# Binding a LysR-family transcriptional regulator with a helical minibinder

The surface covered by this 64-residue minibinder was a largely helical, leucine-rich patch with charged residues around it, on a LysR-family transcriptional regulator from Pseudomonadota (possibly one domain of the protein). All structures and binding outcomes here came from computation, and none was measured.

Target sequence: MGNMSAEWRGADLALLAALDVLLEEANVTRATARLHLSQPALSAQLARLRELIGDPLLLPAKNGRGMVPTARALALQGPLRGALRELQAARCVTAPRSIPRPTNARSRSSRATTAS

Starting binder: MSEIEKKLMNIMNQMSAIERQIKKLEEKAKEDPEQAEAIRDVINLLKKILKMLDKKYKEVAAQQ

Structure prediction before any mutation:
């Protein structure tokens, strides 16, 4: 029961990020390392993505060296990455901008408040 | 703010951001017919995530 609710909280953006990393690495081992996930957890996310999209997305390479993206997976990679970047920025889950206030120059540039 | 109210607000913010992305992607699909099918795949994925978030919102709201 409780595991289901935790799964939901992480799954939404984590699924998008997992897909983006999987397509970039085309290698499950490297993708698990980047995502800090166990292999079973990443496999479950990939299985869920396959259901949601209706495509295999990644297939095992014939030589056993990682995965090969399908044509459909390659085509969606650009739009996916763009959407993910904007979602991360819009949610304010991006790192608080390294400079929360750029030297207060903006406060001073509106000196009109003191010109009266 | 209670824990439940913070959860609900989080879910609402995520849903709003995803809705904005869907609208942007729908416009991009009109502007780029060659990528429209791929963009549609991303839109459909986002819509399914919205459904999951909506269900989660209602479940959390029912706790209070």
């Amino acid at each position: 029961m409780g595991n289901m609710s935790a799964e939901w909280r992480g799954a939404d953006l984590a699924l998008l990020a997992a897909l983006d990393v999987l397509l970039e690495e085309a290698n499950v081992t490297r993708a698990t390392a980047r995502l800090h996930l166990s292999q079973p957890a990443l496999s479950a996310q990939l299985a869920r993505l396959r259901e949601l999209i209706g495509d295999p997305l990644l297939l095992p390479a014939k030589n056993g060296r990682g995965m090969v993206p399908t044509a459909r997976a390659l085509a969606l990679q650009g739009p996916l990455r763009g959407a993910l970047r904007e979602l991360q920025a819009a949610r304010c889950v991006t790192a608080p901008r390294s400079i929360p206030r750029p030297t207060n120059a903006r406060s001073r540039s509106s000196r009109a408040t003191t010109a009266s | 703010m209670s824990e439940i109210e913070k959860k609900l607000m989080n879910i609402m913010n995520q849903m709003s951001a995803i809705e904005r992305q869907i609208k942007k992607l729908e416009e991009k699909a009109k502007e780029d017919p060659e990528q429209a099918e791929a963009i549609r795949d991303v839109i459909n994925l986002l819509k399914k995530i919205l459904k999951m978030l909506d269900k989660k919102y209602k479940e959390v709201a029912a706790q209070q």

At the start, the binder's first helix lay against target Ala83, Glu86 and Leu87. Its second ran from target Arg72, past Leu76, Pro79 and Leu80, to Leu52, Leu16 and Asp12. Each mutant was made from, and compared with, the best design so far, called the reference.

## 1. Q14D+I18V

The Q14D+I18V variant was predicted to engage the target more strongly than the starting design did. Binder Gln14 had no steady contact, whereas Asp14 formed a salt bridge with target Arg91. Val18 only grazed target Leu87, against which Ile18 had packed. The new charge pair was a plausible source of the gain, though it was not tested alone. Both replacements entered the reference.

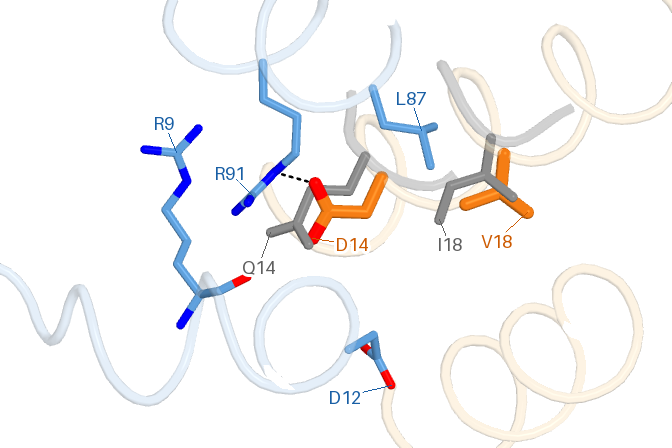
Q14D+I18V near target Arg9, Asp12, Leu87 and Arg91, with old side chains gray, new ones orange and target residues blue. These views use one predicted model apiece and draw its polar contacts as dashes; the text counts only contacts that most of the models share.

## 2. I49L+L53Y

The pair I49L+L53Y fell far short of the reference in predicted binding. Both binder positions still touched target Asp12, and Tyr53 also reached target Trp8. However, the pose shifted, and binder Lys48 lost its hydrogen bond to the backbone of target Leu52. The bulky ring or the altered branching may have unseated the helix.

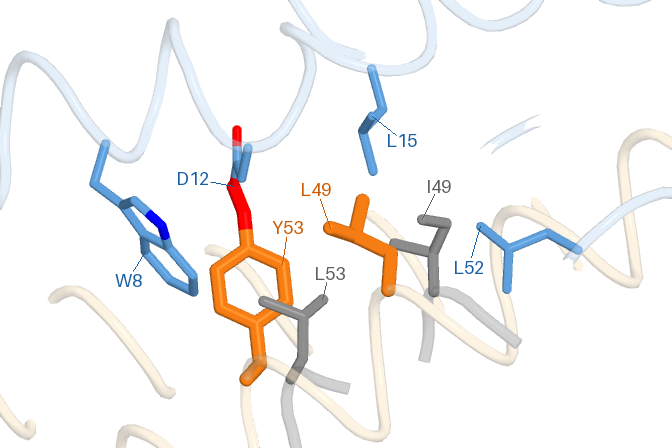
I49L+L53Y with target Trp8, Asp12, Leu15 and Leu52.

## 3. A38G

With A38G, affinity was expected to increase. Binder Ala38 had rested on target Ala75, while Gly38 just brushed Ala75, Leu76 and Pro79, and binder Asp41 gained packing against target Leu76. Glycine usually costs helix stability, but removing the methyl group perhaps let the helices sit closer. Gly38 was carried forward.

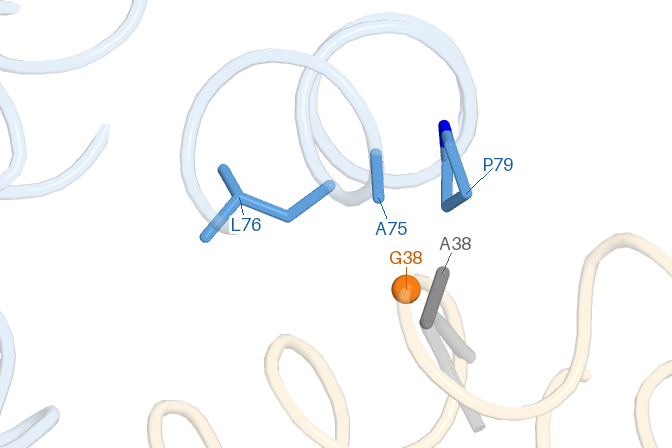
A38G with target Ala75, Leu76 and Pro79.

## 4. L45V

The L45V variant bound less strongly than the reference in the model. Binder Leu45 had nestled among target Leu16, Leu49, Leu52 and Ile53. Val45 traded Leu52 for Leu15, while binder Val42 lost target Leu76 and binder Lys48 lost its backbone hydrogen bond. A new salt bridge from binder Lys56 to target Asp12 did not make up the difference. Valine was probably too short for this hydrophobic cluster.

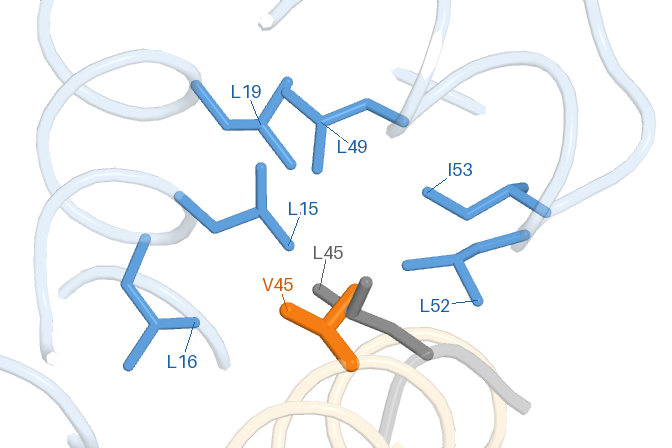
L45V with target Leu15, Leu16, Leu19, Leu49, Leu52 and Ile53.

## 5. R20L+L46G

R20L+L46G underperformed the reference in the prediction. Binder Arg20 had only skimmed target Ala90, Leu46 had packed against target Leu16, and neither new residue made steady contact. Gly46 was the likelier cause, since it removed a hydrophobic contact and could loosen the helix.

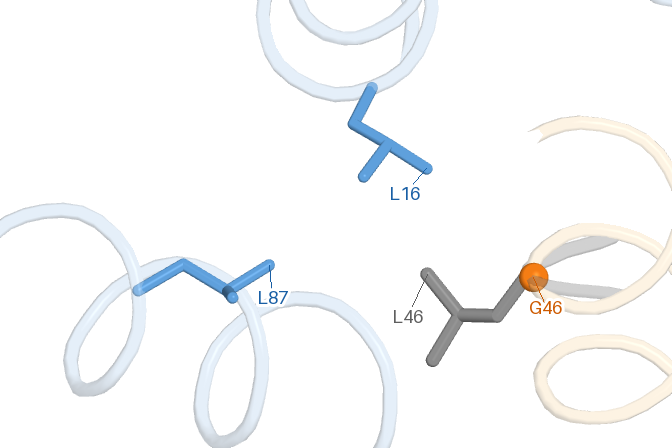
L46G with target Leu16 and Leu87.

## 6. L25F

With L25F, computed affinity decreased. Binder Leu25 had scarcely reached target Ala83, whereas Phe25 pressed against both Ala83 and Pro79. Yet binder Gln21 lost its hydrogen bond to target Glu86 and its packing with Leu87, and binder Leu45 lost target Ile53. The ring seemed to act as a wedge, gaining local contact at the expense of other positions.

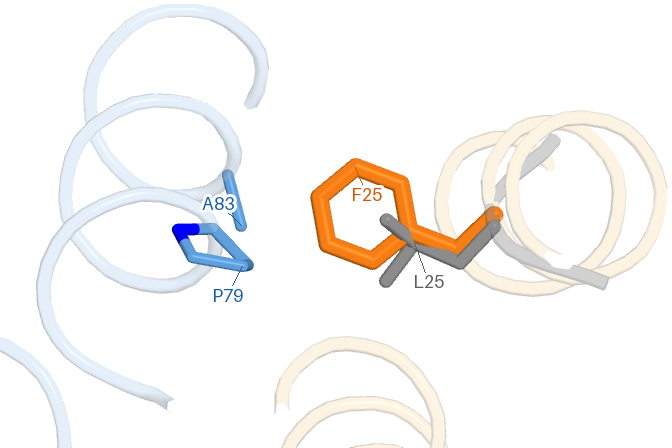
L25F with target Pro79 and Ala83.

## 7. Q21N

The Q21N variant was modelled as engaging the target less strongly than the reference did. Binder Gln21 had packed against target Ala83, Glu86 and Leu87 and hydrogen-bonded to Glu86. Asn21, one methylene shorter, kept Ala83 and Leu87 and bonded to the Ala83 backbone, but no longer touched Glu86. The lost reach probably mattered.

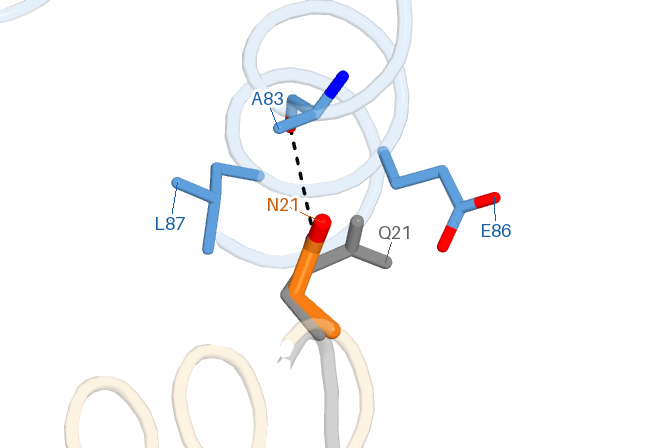
Q21N with target Ala83, Glu86 and Leu87.

## 8. M1P+Q21E

M1P+Q21E roughly matched the reference in predicted binding and was not kept. Binder position 1 made no steady contact either way. Glu21 still lay against target Ala83 and Glu86, but gave up Leu87 and the hydrogen bond, and put two negative charges close together. Set beside Asn21, this suggested that length counted for more here than that bond.

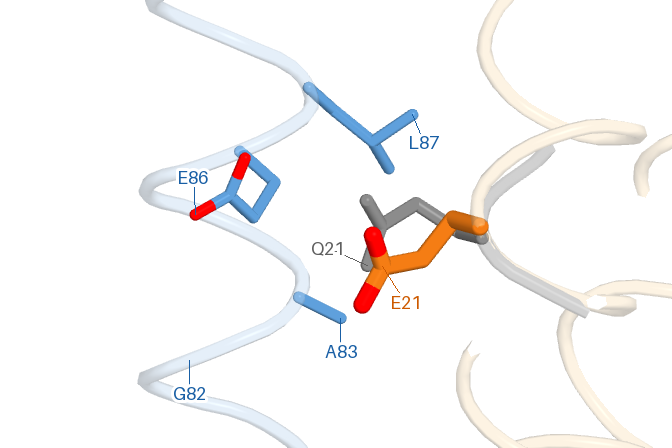
Q21E with target Gly82, Ala83, Glu86 and Leu87.

## 9. R20A+V42L

With R20A+V42L, affinity was expected to stay about level. Binder Ala20 gave up only arginine's marginal contact with target Ala90. Leu42 met the same target residues as Val42, namely Leu76, Pro79 and Leu80, so this nonpolar patch apparently accepted either size. The reference was unchanged.

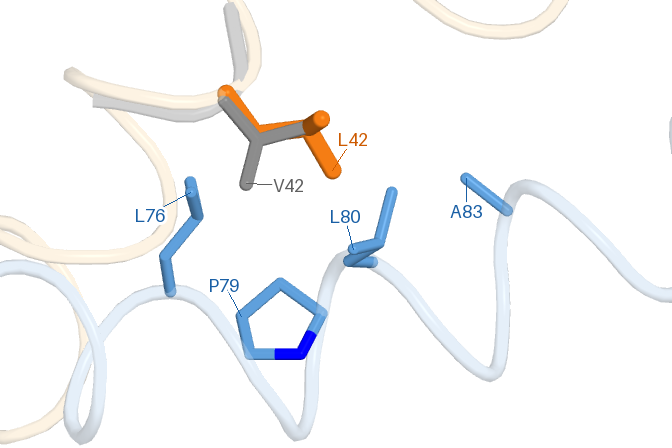
V42L with target Leu76, Pro79, Leu80 and Ala83.

## 10. M1P+V18I

The M1P+V18I variant was predicted to bind about as strongly as the reference, which stayed in place. Binder Pro1 again made no steady contact. Ile18 turned valine's light touches on target Leu13 and Leu87 into fuller packing, without evident benefit. This indirectly supported Asp14 as the useful replacement in mutant 1.

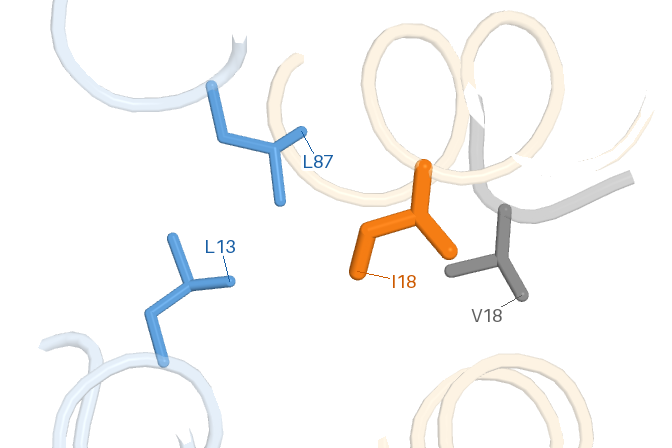
V18I with target Leu13 and Leu87.

## 11. I39W+I49H

I39W+I49H ranked far below the reference in modelled binding. Binder Trp39 lay on target Pro79, as isoleucine had. His49 kept target Asp12 but lost Leu16, and the Lys48 backbone hydrogen bond disappeared, although binder Glu37 gained a salt bridge with target Arg72. A polar ring likely suited the Leu16 surface poorly, but tryptophan's bulk could also have contributed.

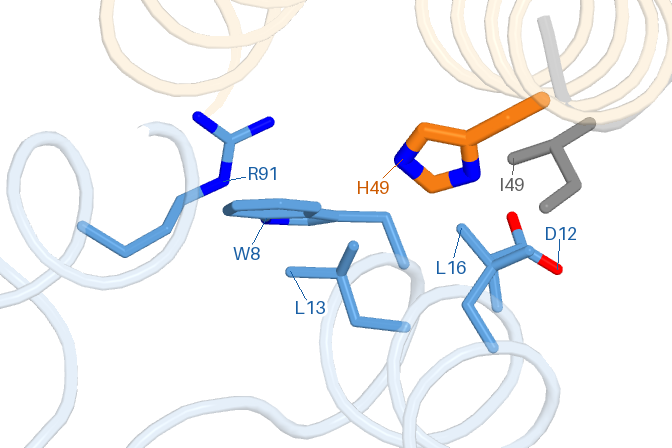
I49H with target Trp8, Asp12, Leu13, Leu16 and Arg91.

## 12. A17S

With A17S, predicted affinity hardly moved. Binder Ser17, like alanine, made only glancing contact with target Leu87 and Ala90, so its hydroxyl apparently had little to gain or disturb. Ala17 was retained.

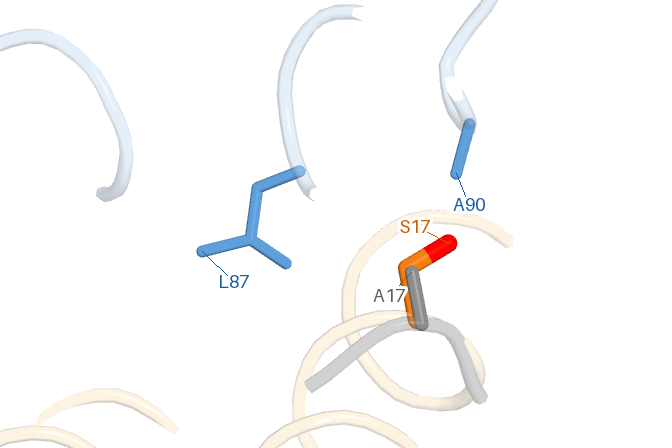
A17S with target Leu87 and Ala90.

## 13. G38Q+L46K

The G38Q+L46K variant was predicted to engage the target far less strongly than the reference did. It could not be placed on the target with confidence, so its contacts were unknown. Binder Gln38 may have crowded the approach to target Ala75, Leu76 and Pro79, while Lys46 would have put a charge where leucine had met target Leu16. Either could have been responsible.

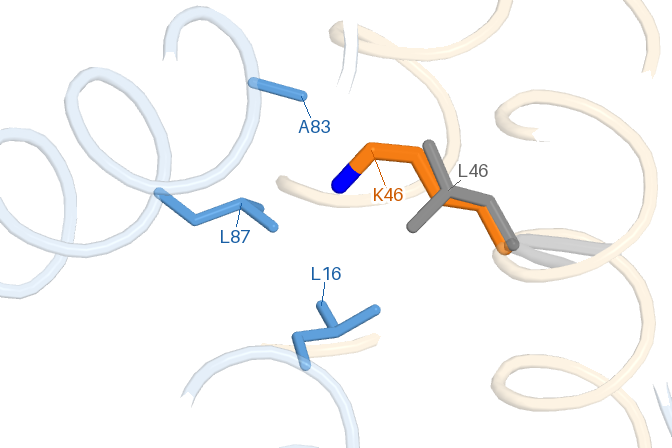
L46K, with the variant laid onto the earlier design's pose, beside target Leu16, Ala83 and Leu87.

## 14. Q21E+L53M

Q21E+L53M outperformed the reference in the prediction. Binder Glu21 again lost its predecessor's hydrogen bond and sat near the like charge of target Glu86. Met53 packed against target Asp12, as leucine had. Binder Asp14 switched its salt bridge from target Arg91 to Arg9 and gained contact with Cys92. Since Q21E had looked neutral in mutant 8, flexible Met53 was the likelier contributor, though its own contacts did not explain the gain. Both replacements were carried forward.

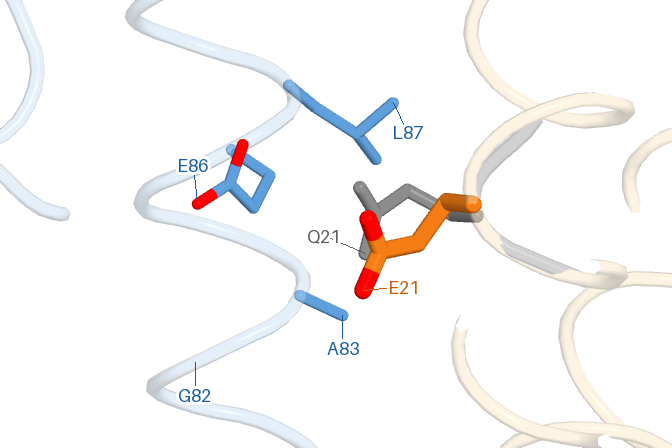
Q21E with target Gly82, Ala83, Glu86 and Leu87.

## 15. N10Q+G38I

With N10Q+G38I, affinity was expected to fall sharply. Binder Gln10 lost the contact Asn10 had made with target Arg9. Ile38 packed against target Ala75 and Leu76, which glycine had only brushed, but binder Ile39 left target Pro79. Binder Asp14 returned to target Arg91, losing Arg9 and Cys92. New contacts from binder Glu37 to target Arg72 and binder Met52 to target Arg48 did not compensate. Crowding at position 38 would fit mutants 3 and 13, although Gln10 could have shared the blame.

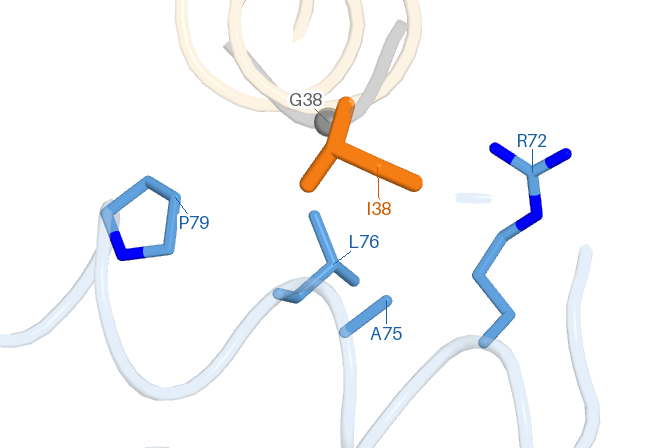
G38I, with the old binder laid onto the new pose, beside target Arg72, Ala75, Leu76 and Pro79.

## 16. M52W

The M52W variant engaged the target less strongly than the reference in the model. Binder Met52 had packed against target Asp12 and Leu52, whereas Trp52 merely skimmed target Trp8, Ala11 and Asp12. Binder Asn10 and Asp14 both lost target Arg9, and binder Leu45 lost target Ile53. The rigid indole probably could not settle where the flexible methionine had.

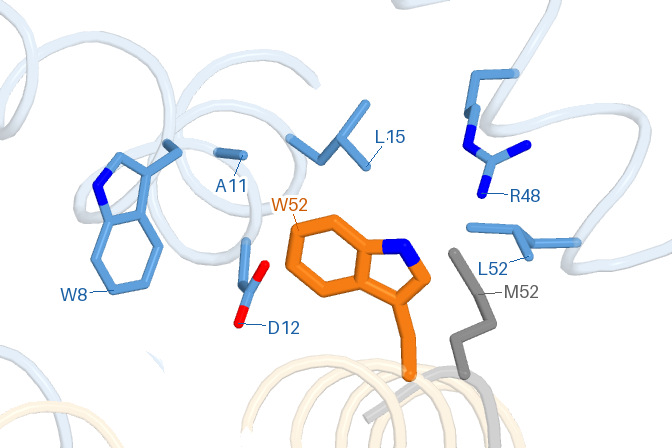
M52W with target Trp8, Ala11, Asp12, Leu15, Arg48 and Leu52.

## What the target wanted from a binder

The best design was mutant 14, carrying Q14D+I18V+Q21E+A38G+L53M. It was predicted to bind far better than the start, with a confidently modelled interface.

Final binder: MSEIEKKLMNIMNDMSAVEREIKKLEEKAKEDPEQAEGIRDVINLLKKILKMMDKKYKEVAAQQ

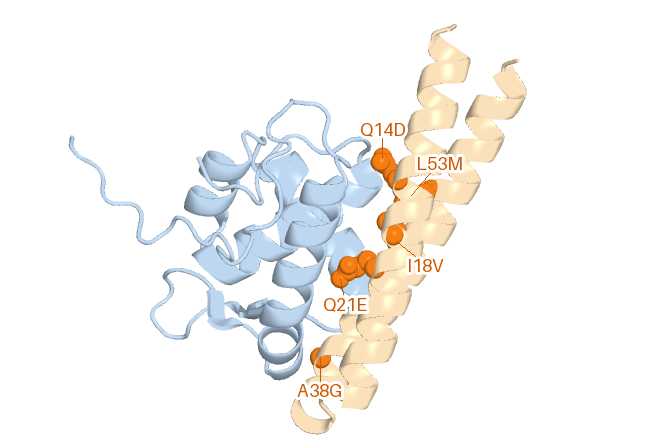
The final complex, with the target pale blue, the binder pale orange and side chains that differ from the start as orange spheres.

The predictions favored an aliphatic face on the binder's second helix: Ile39 and valine or leucine at 42 over the target's Pro79 region, and Leu45, Leu46 and Ile49 around target Leu16. Glycine suited position 38, and the best design had flexible methionines at 52 and 53 beside target Asp12.

Around this core, the favored design paired binder Asp14 with target Arg9, Lys24 with target Glu86, and Asp41 with target Arg72, though the last two were never varied. Binder Lys48 bonded to the target's Leu52 backbone, a link lost in three weaker mutants. Position 21 accepted glutamine or glutamate, and positions 1, 17, 18 and 20 appeared tolerant.

The predictions argued against shortening binder residues 21 or 45 and against aromatic rings at 25 or 52. Less certainly, because the replacements came in pairs, they disfavored bulk at 38, glycine or lysine at 46, leucine or histidine at 49, and tyrosine at 53.